# Editing an antibody Fv against a bacterial STAS/SEC14 domain-containing protein

The starting design was an antibody Fv seated against a largely helical surface of a bacterial STAS/SEC14 domain-containing protein. All structures and binding outcomes here were computational estimates, and none was measured.

Target sequence: MSVIRVEAQLTPGQLLEAVAQLPRSELKRFAEKVLALVPRQDRGRLSRTESSLLKKINQGVPEDLQARFDALVAKRQIGDLAAAEHDELLSLTEQLEALDAKRVGYLAELARYRRTSLPDLMTELGIKQPPYA

Starting design: VH: DVQLQESGPSLVKPSQTLSLTCSVTGDSSNSNLLSWIRKFPGNRLEYMGYVLFGGNAFYNPSLKSRISITRDTSKNQYYLDLNSVTTEDTATYYCANMFLDYWGQGTLVTVSA VL: DIVLTQSPATLSVTPGNSVSLSCRASQSVENAVHWYQQKSHESPRLLIKYATERMSGIPSRFRGRGRGTRFRLSINSVETEDFGMYFCQQSDDYPRTFGGGTKLEIK

In silico complex, binder last:
């Protein structure tokens, strides 16, 4: 029995068309083999470092802190902010800015650990910088 | 390759403002977040704070009423201002990237009458 | 603030022997402890990040261990260039804090 070898160049689309002609059971087996060729991006689960950083990134602002800030901003907008409340609003603003800076700090660590840029990581995670006064 | 170099006065009088500059060369400063650290006599290290690429800063609470860390992106320079210094602020001051794997050479600042 | 306590303060060793340096945190810092070496008149040098991950170019005789509140840096077969100060540092919470250091010196 003679074997003739032919070299051909196939685009990924042409390869997909050829594979799509397989019977369903063969197609399923082929798909499983193709997935096995793909390098595992995380080689398993998230590392402990990544999991710890994600936990900190997702902690959020304490609800009572955010609510008090929002209440004072609303009072300022209608001109009903007492002098002591003005001082409290300044303090709350500072606390919120510090929490944001901490969160972005953890994001930067995760971006470094994953060898990506901070903007790209934030886009990937669906995170936008929260607005402040 | 990132290179960091501190510059500024080596002697400051009590009650004055200590002002230092960190110059960054090599890689783009847009990807580098910059920290200031100081080492006191007796080998105690203190993390002072960092400035984010967007200009927001985080400060060690022990310093927050006296410290300002800023940047000038057009010059690839970062600044430390520490107000109302005392002799207890005598230390070697370092700039470093936020991750502390690239450090400047350090500059000794003495606060003395 | 998270306090890191390093012990011993000074460790004298004959080159060729092995040593272990201790760093204890006042609360859990998971694995977010990093180890630095600082020789006289030099800037600190990062050796180990995240408790166990050796930086590129750091000899394999340096090993980090620990999680939670207790961390160790081991140096097998200490060489003359290893003498100097060693600091641990945590990045689990802000402000980031350093230990008081261990001086490794020739016996």
């Amino acid at each position: 029995m003679s074997v003739i070898r032919v070299e051909a160049q196939l685009t990924p689309g042409q390869l997909l068309e050829a594979v799509a002609q397989l019977p369903r059971s063969e197609l399923k087996r082929f798909a499983e083999k193709v997935l096995a060729l793909v390098p595992r991006q995380d080689r398993g689960r998230l590392s402990r470092t990544e999991s710890s950083l994600l936990k900190k990134i997702n902690q959020g602002v304490p609800e009572d802190l955010q609510a008090r800030f929002d209440a004072l901003v609303a009072k300022r907008q209608i001109g009903d902010l007492a002098a002591a409340e003005h001082d409290e609003l300044l303090s709350l603003t500072e606390q919120l800015e510090a929490l944001d800076a901490k969160r972005v700090g953890y994001l930067a660590e995760l971006a470094r650990y994953r060898r990506t840029s901070l903007p790209d990581l934030m886009t990937e995670l669906g995170i936008k910088q929260p607005p402040y006064a | 390759d990132v290179q960091l170099q501190e510059s500024g006065p080596s002697l400051v009088k009590p009650s004055q403002t200590l002002s230092l500059t960190c110059s960054v060369t090599g890689d783009s400063s847009n990807s580098n977040l910059l920290s200031w650290i100081r080492k006191f006599p007796g080998n105690r290290l203190e993390y002072m704070g960092y400035v984010l690429f967007g200009g927001n800063a985080f400060y060690n609470p022990s310093l927050k009423s006296r410290i300002s860390i800023t940047r000038d992106t057009s010059k690839n320079q970062y600044y430390l201002d520490l107000n109302s210094v005392t002799t207890e602020d005598t230390a070697t001051y370092y700039c470093a990237n936020m991750f502390l794997d690239y450090w400047g050479q350090g500059t000794l600042v003495t606060v003395s009458a | 603030d998270i306090v890191l306590t390093q012990s011993p303060a000074t460790l004298s060793v004959t080159p060729g022997n092995s040593v272990s340096l201790s760093c204890r945190a006042s609360q859990s810092v998971e694995n977010a402890v990093h180890w630095y070496q600082q020789k006289s008149h030099e800037s600190p040098r990062l050796l180990i990040k995240y408790a166990t991950e050796r930086m590129s170019g750091i000899p394999s005789r340096f090993r980090g261990r620990g999680r939670g509140t207790r961390f160790r840096l081991s140096i097998n077969s200490v060489e003359t260039e290893d003498f100097g100060m060693y600091f641990c540092q945590q990045s689990d919470d802000y402000p980031r804090t350093f230990g008081g250091g261990t001086k490794l010196e020739i016996k």

Numbering runs sequentially along each chain and follows no antibody scheme. Heavy-chain Tyr50, Leu52, Phe58, Met98 and Phe99 lay along the target helix from Ala101 to Arg112. The light chain reached a second stretch, target Arg48 to Lys56, while light-chain Tyr50 rested on target Tyr113 and light-chain Arg96 formed a salt bridge with target Glu109. Each variant was compared with the best design so far, called the reference.

## 1. Heavy-chain L52I and F53Y, light-chain E30L

The call for these edits was a large rise in predicted binding. Heavy-chain Ile52 kept leucine's contacts with target Ala101 and Val104, while heavy-chain Tyr53 reached target Leu118 and Pro130, where phenylalanine had found no steady partner. Light-chain position 30 traded a hydrogen bond to target Ser52 for packing against target Arg48. The pose also shifted, and no single edit could be credited. This variant became the reference.

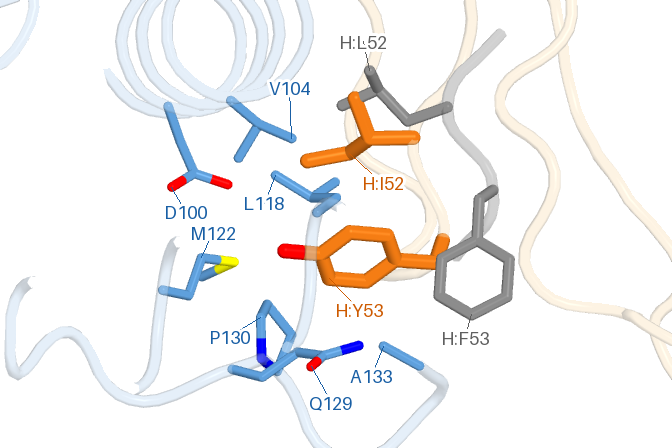
Heavy-chain F53Y and L52I, with old side chains gray, new ones orange, and target residues including Val104, Leu118 and Pro130 blue. These views use one predicted model apiece and draw its polar contacts as dashes; the text goes by what most predictions agree on, which may be fewer bonds.

## 2. Heavy-chain N56K and F58E, light-chain R96I

According to the structural model, these edits greatly decreased binding. Heavy-chain Asn56 had hydrogen-bonded to target Asp100, heavy-chain Phe58 had leaned on target Lys102, and light-chain Arg96 had paired with target Glu109. Losing those interactions may have mattered, but the variant could not be placed reliably.

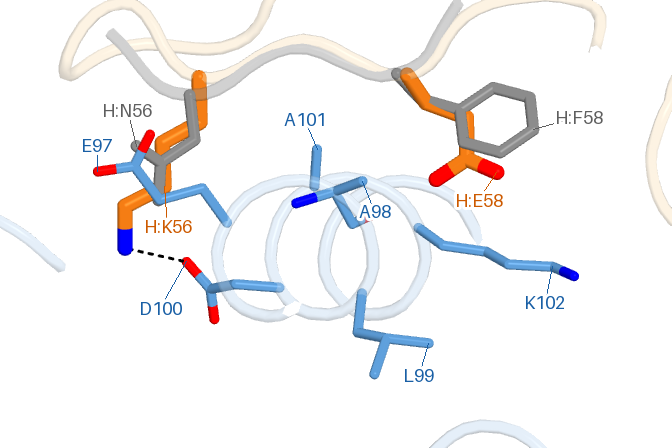
Heavy-chain N56K and F58E near target Glu97, Asp100 and Lys102.

## 3. Heavy-chain Y53T and N56R, light-chain N31V

Under these edits, predicted binding was much worse. Heavy-chain position 53 exchanged target Leu118 and Pro130 for Tyr132, and heavy-chain Arg56 replaced the hydrogen bond to target Asp100 with a salt bridge. Light-chain Val31, lacking a polar side chain, lost the hydrogen bond to target Thr49. The new charge pair evidently did not rescue the combination.

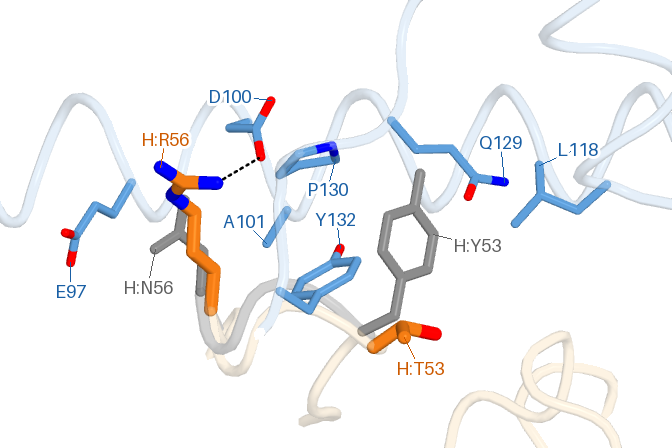
Heavy-chain N56R and Y53T with target Asp100, Leu118, Pro130 and Tyr132.

## 4. Heavy-chain A57I, light-chain N31T and Y94W

What these edits did to modelled binding was weaken it sharply. In the reference, heavy-chain Ala57 had only grazed the target, light-chain Asn31 had bonded to target Thr49, and light-chain Tyr94 had rested on target Lys102 and Tyr106. Crowding by the larger side chains was possible, but no dependable pose emerged to show it.

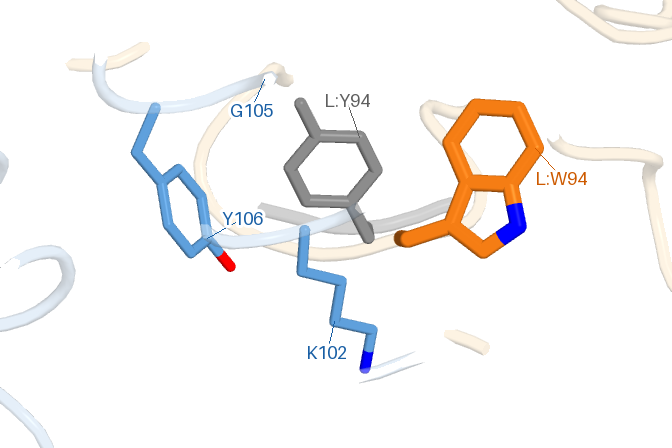
Light-chain Y94W beside target Lys102, Gly105 and Tyr106.

## 5. Light-chain Y50R

For Y50R, the prediction was that binding went far down. The tyrosine had hydrogen-bonded to target Glu109 and packed against target Tyr113, whereas the arginine variant had no trustworthy placement. It probably suffered from losing the ring, and perhaps from bringing positive charge near target Arg112.

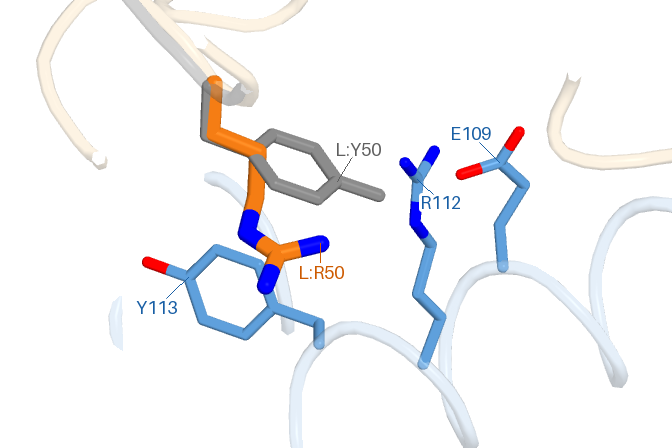
Light-chain Y50R, laid onto the reference pose, with target Glu109, Arg112 and Tyr113.

## 6. Heavy-chain F58L

The structural model indicated that F58L increased binding. Phenylalanine had contacted target Lys102; leucine kept that contact and added target Ala98. A branched aliphatic side chain may have fitted this part of the helix better than a flat ring. The edit was carried into the reference.

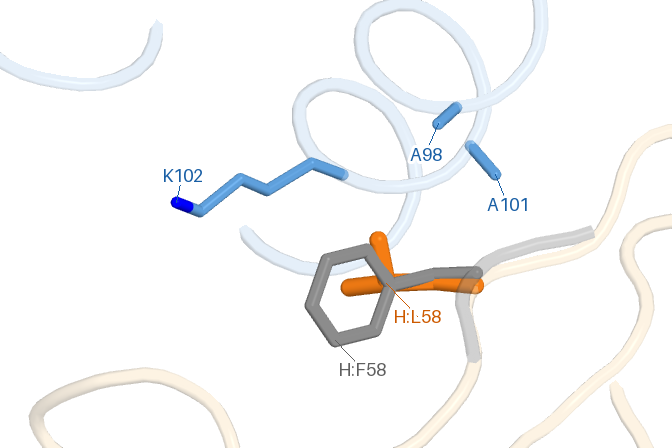
Heavy-chain F58L with target Ala98, Ala101 and Lys102.

## 7. Light-chain L30F, Y50I and D92E

With these edits, computed binding was worse. Light-chain Phe30 spread from target Arg48 onto Thr49 and Ser52, and light-chain Glu92 kept the salt bridge to target Lys56 while adding a hydrogen bond to Ser52. Light-chain Ile50 preserved its packing but could not replace the tyrosine's hydrogen bond to target Glu109. That loss was a plausible cause, consistent with Y50R, though not isolated here.

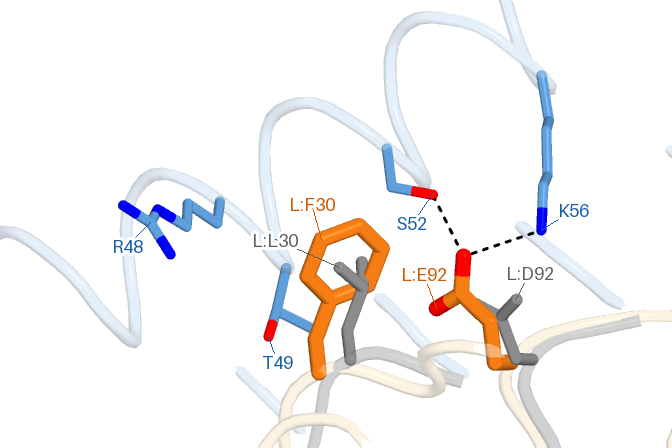
Light-chain D92E and L30F near target Arg48, Thr49, Ser52 and Lys56.

## 8. Heavy-chain D101E

D101E left predicted binding about as it was. The longer glutamate formed a salt bridge with target Arg112, whereas the reference's aspartate had no steady contact. Meanwhile, hydrogen bonds from the heavy-chain Phe99 backbone to target Arg112 and from light-chain Ser91 to target Glu109 disappeared, possibly cancelling the gain. Aspartate was retained.

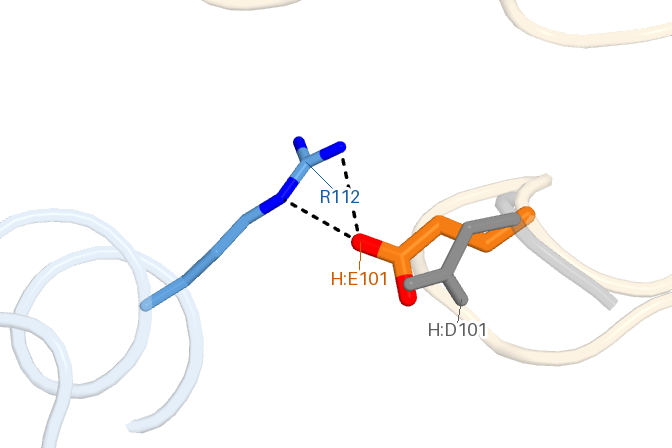
Heavy-chain D101E beside target Arg112.

## 9. Heavy-chain N32R, I52G and F99Y

The call on this combination was a steep fall in predicted binding. Heavy-chain Gly52 gave up isoleucine's packing against target Ala101 and Val104, heavy-chain Tyr99 added a hydrogen bond to the target Ala108 backbone, and heavy-chain position 32 remained without a partner. The pose shifted. Uncovering the hydrophobic patch was a likely cost, although the edits were not separated.

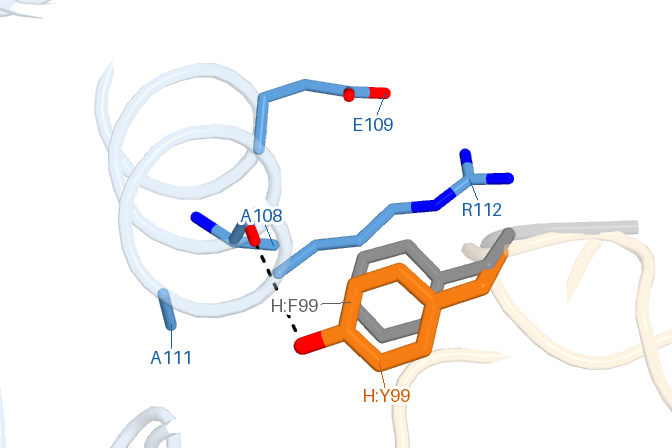
Heavy-chain F99Y with target Ala108, Glu109 and Arg112.

## 10. Heavy-chain L34W

According to the model, L34W left binding essentially unaffected. Neither leucine nor tryptophan steadily touched the target, and the contacts gained and lost elsewhere apparently balanced. The edit was not kept.

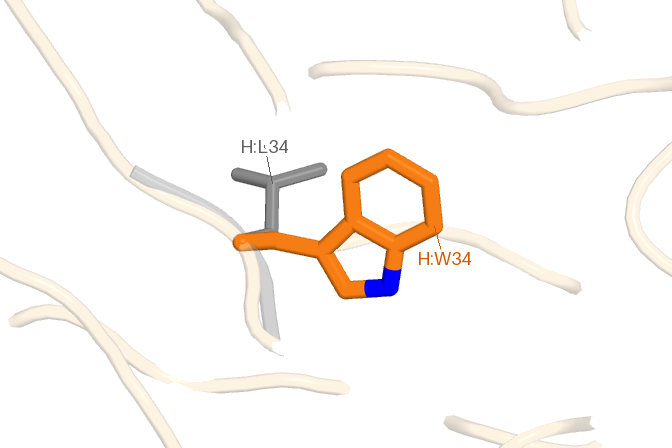
Heavy-chain L34W, with no target residue close enough to be drawn.

## 11. Heavy-chain L33R, light-chain N31D and D92Y

Under this set of edits, binding was expected to be far worse. Heavy-chain Leu33 had covered target Val104, light-chain Asn31 had bonded to target Thr49, and light-chain Asp92 had paired with target Lys56. Putting charge against a valine and removing a salt bridge were both plausible costs, but the new complex was too uncertain to interpret.

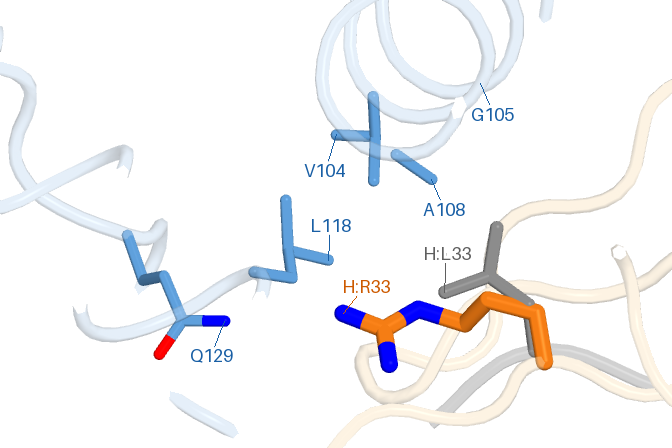
Heavy-chain L33R, laid onto the reference pose, near target Val104, Ala108 and Leu118.

## 12. Heavy-chain A57T and M98F, light-chain A32L

The predicted effect of these edits was to strengthen binding. Heavy-chain Phe98 kept methionine's contact with target Gly105 and added Ala108. Light-chain Leu32 reached target Thr49 and Glu109, which alanine had not, while heavy-chain position 57 stayed marginal. Nearby, heavy-chain Asp101 regained its salt bridge with target Arg112. Better filling of the interface probably helped, and all three edits entered the reference together.

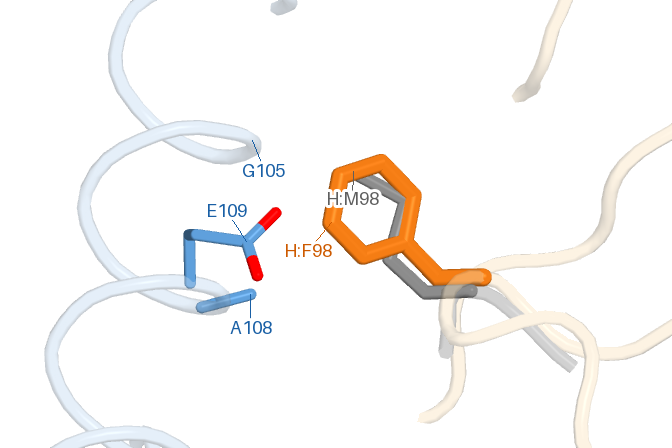
Heavy-chain M98F with target Gly105, Ala108 and Glu109.

## 13. Heavy-chain N30F

For N30F, computed binding was down. Phenylalanine reached target Ala111 and Arg112, where asparagine had made no lasting contact. However, the pose shifted, and heavy-chain Tyr50 lost its packing against target Ala101 and Gly105. The new contacts may have come at the expense of the central fit.

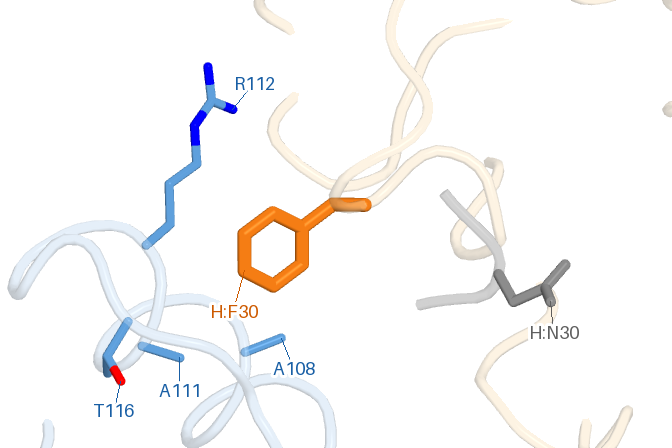
Heavy-chain N30F, with the old binder laid onto the new pose, near target Ala111 and Arg112.

## 14. Heavy-chain L58I, light-chain L32P and Y94R

In the structural model, these edits decreased binding. Heavy-chain Ile58 kept target Lys102 but exchanged Ala98 for Ala101, and light-chain Arg94 gained a salt bridge with target Glu109. Light-chain Pro32 lost leucine's packing, and neighbouring Asn31 lost its hydrogen bonds to target Thr49 and Tyr113, suggesting that proline had disturbed the loop.

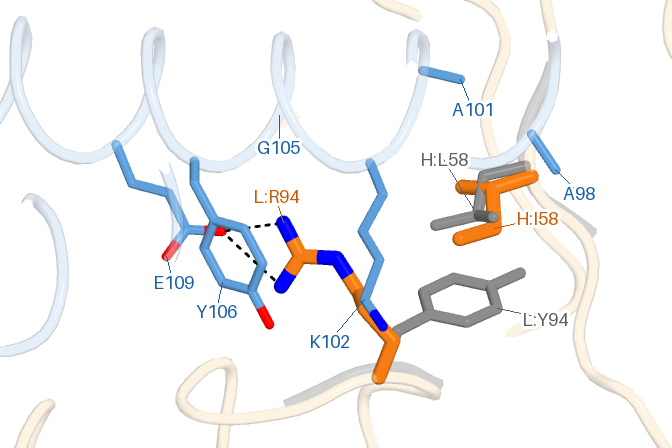
Light-chain Y94R and heavy-chain L58I with target Ala98, Lys102, Tyr106 and Glu109.

## 15. Heavy-chain N30Y, S31F and Y53S

Under these edits, predicted binding was little changed. Heavy-chain position 30 stayed out of contact, heavy-chain Phe31 lost serine's contact with target Pro119, and heavy-chain Ser53 lost tyrosine's contact with target Val104. These interactions therefore seemed dispensable in this setting. The reference stood.

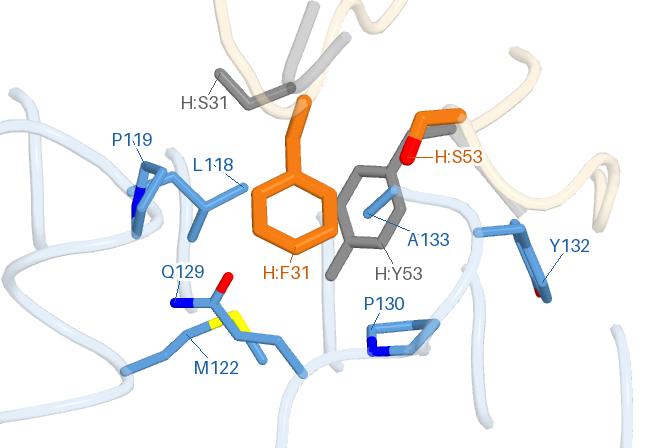
Heavy-chain Y53S and S31F near target Leu118, Pro119 and Tyr132.

## 16. Light-chain E53D

What E53D did to predicted binding was weaken it greatly. Glutamate had formed a salt bridge with target Arg115, but aspartate merely brushed target Thr49 and Tyr113, and heavy-chain contacts rearranged as well. Although equal in charge, aspartate is one methylene shorter and apparently could not span the gap.

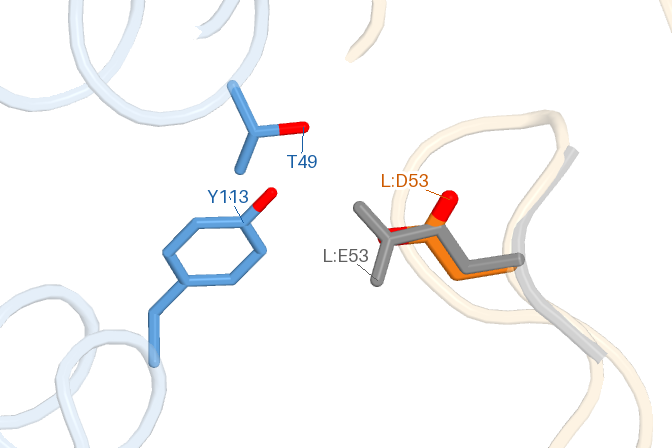
Light-chain E53D, with the old binder laid onto the new pose, near target Thr49 and Tyr113.

## 17. Heavy-chain S31G

The call for S31G was that modelled binding stayed about flat. Glycine lost serine's contact with target Pro119, which again appeared to contribute little. Serine was retained.

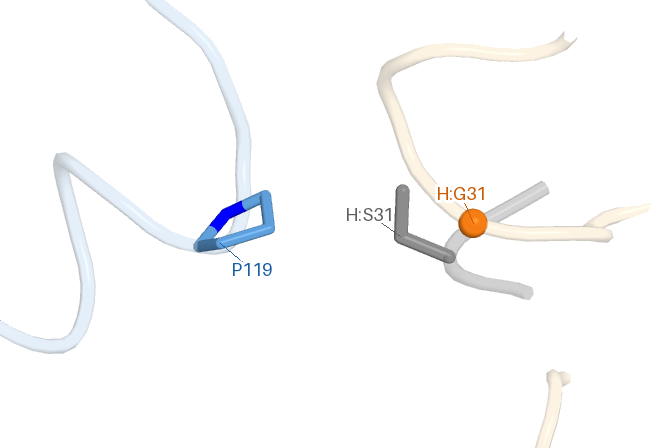
Heavy-chain S31G beside target Pro119.

## The resulting design and the target's preferences

The best design was variant 12, predicted to bind far better than the start, with a confidently modelled interface. It carried heavy-chain L52I, F53Y, A57T, F58L and M98F, and light-chain E30L and A32L.

Final design: VH: DVQLQESGPSLVKPSQTLSLTCSVTGDSSNSNLLSWIRKFPGNRLEYMGYVIYGGNTLYNPSLKSRISITRDTSKNQYYLDLNSVTTEDTATYYCANFFLDYWGQGTLVTVSA VL: DIVLTQSPATLSVTPGNSVSLSCRASQSVLNLVHWYQQKSHESPRLLIKYATERMSGIPSRFRGRGRGTRFRLSINSVETEDFGMYFCQQSDDYPRTFGGGTKLEIK

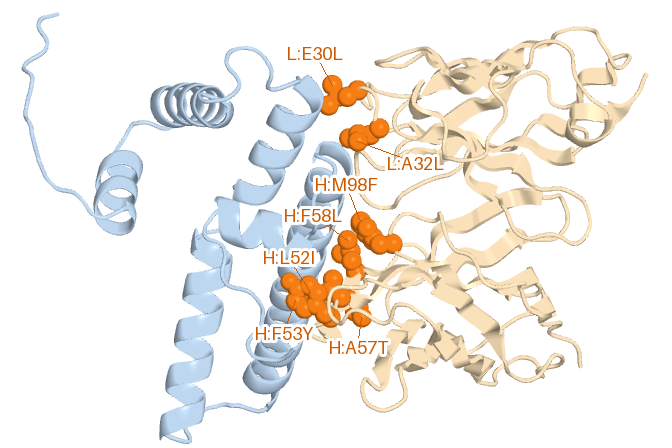
The whole final complex, with the target pale blue, the binder pale orange and side chains differing from the start as orange spheres.

The predictions favored hydrophobic cover along the target helix from Ala98 to Ala108, supplied by heavy-chain Leu33, Tyr50, Ile52, Leu58, Phe98 and Phe99. Of these, only leucine at position 58 was isolated as a gain. Light-chain leucines at 30 and 32, against target Arg48 and Thr49, arrived within favorable combinations.

Around that core, the predictions favored polar groups with suitable reach. Single edits supported light-chain Tyr50, with its ring and hydroxyl beside target Tyr113 and Glu109, and light-chain Glu53, long enough to meet target Arg115. Combined edits argued less directly for keeping heavy-chain Asn56 and light-chain Asn31 as hydrogen-bonding partners, and light-chain Asp92 and Arg96 opposite target Lys56 and Glu109. The changes to avoid were shortening or replacing these polar partners, stripping or charging the hydrophobic core, and adding peripheral bulk that displaced the pose.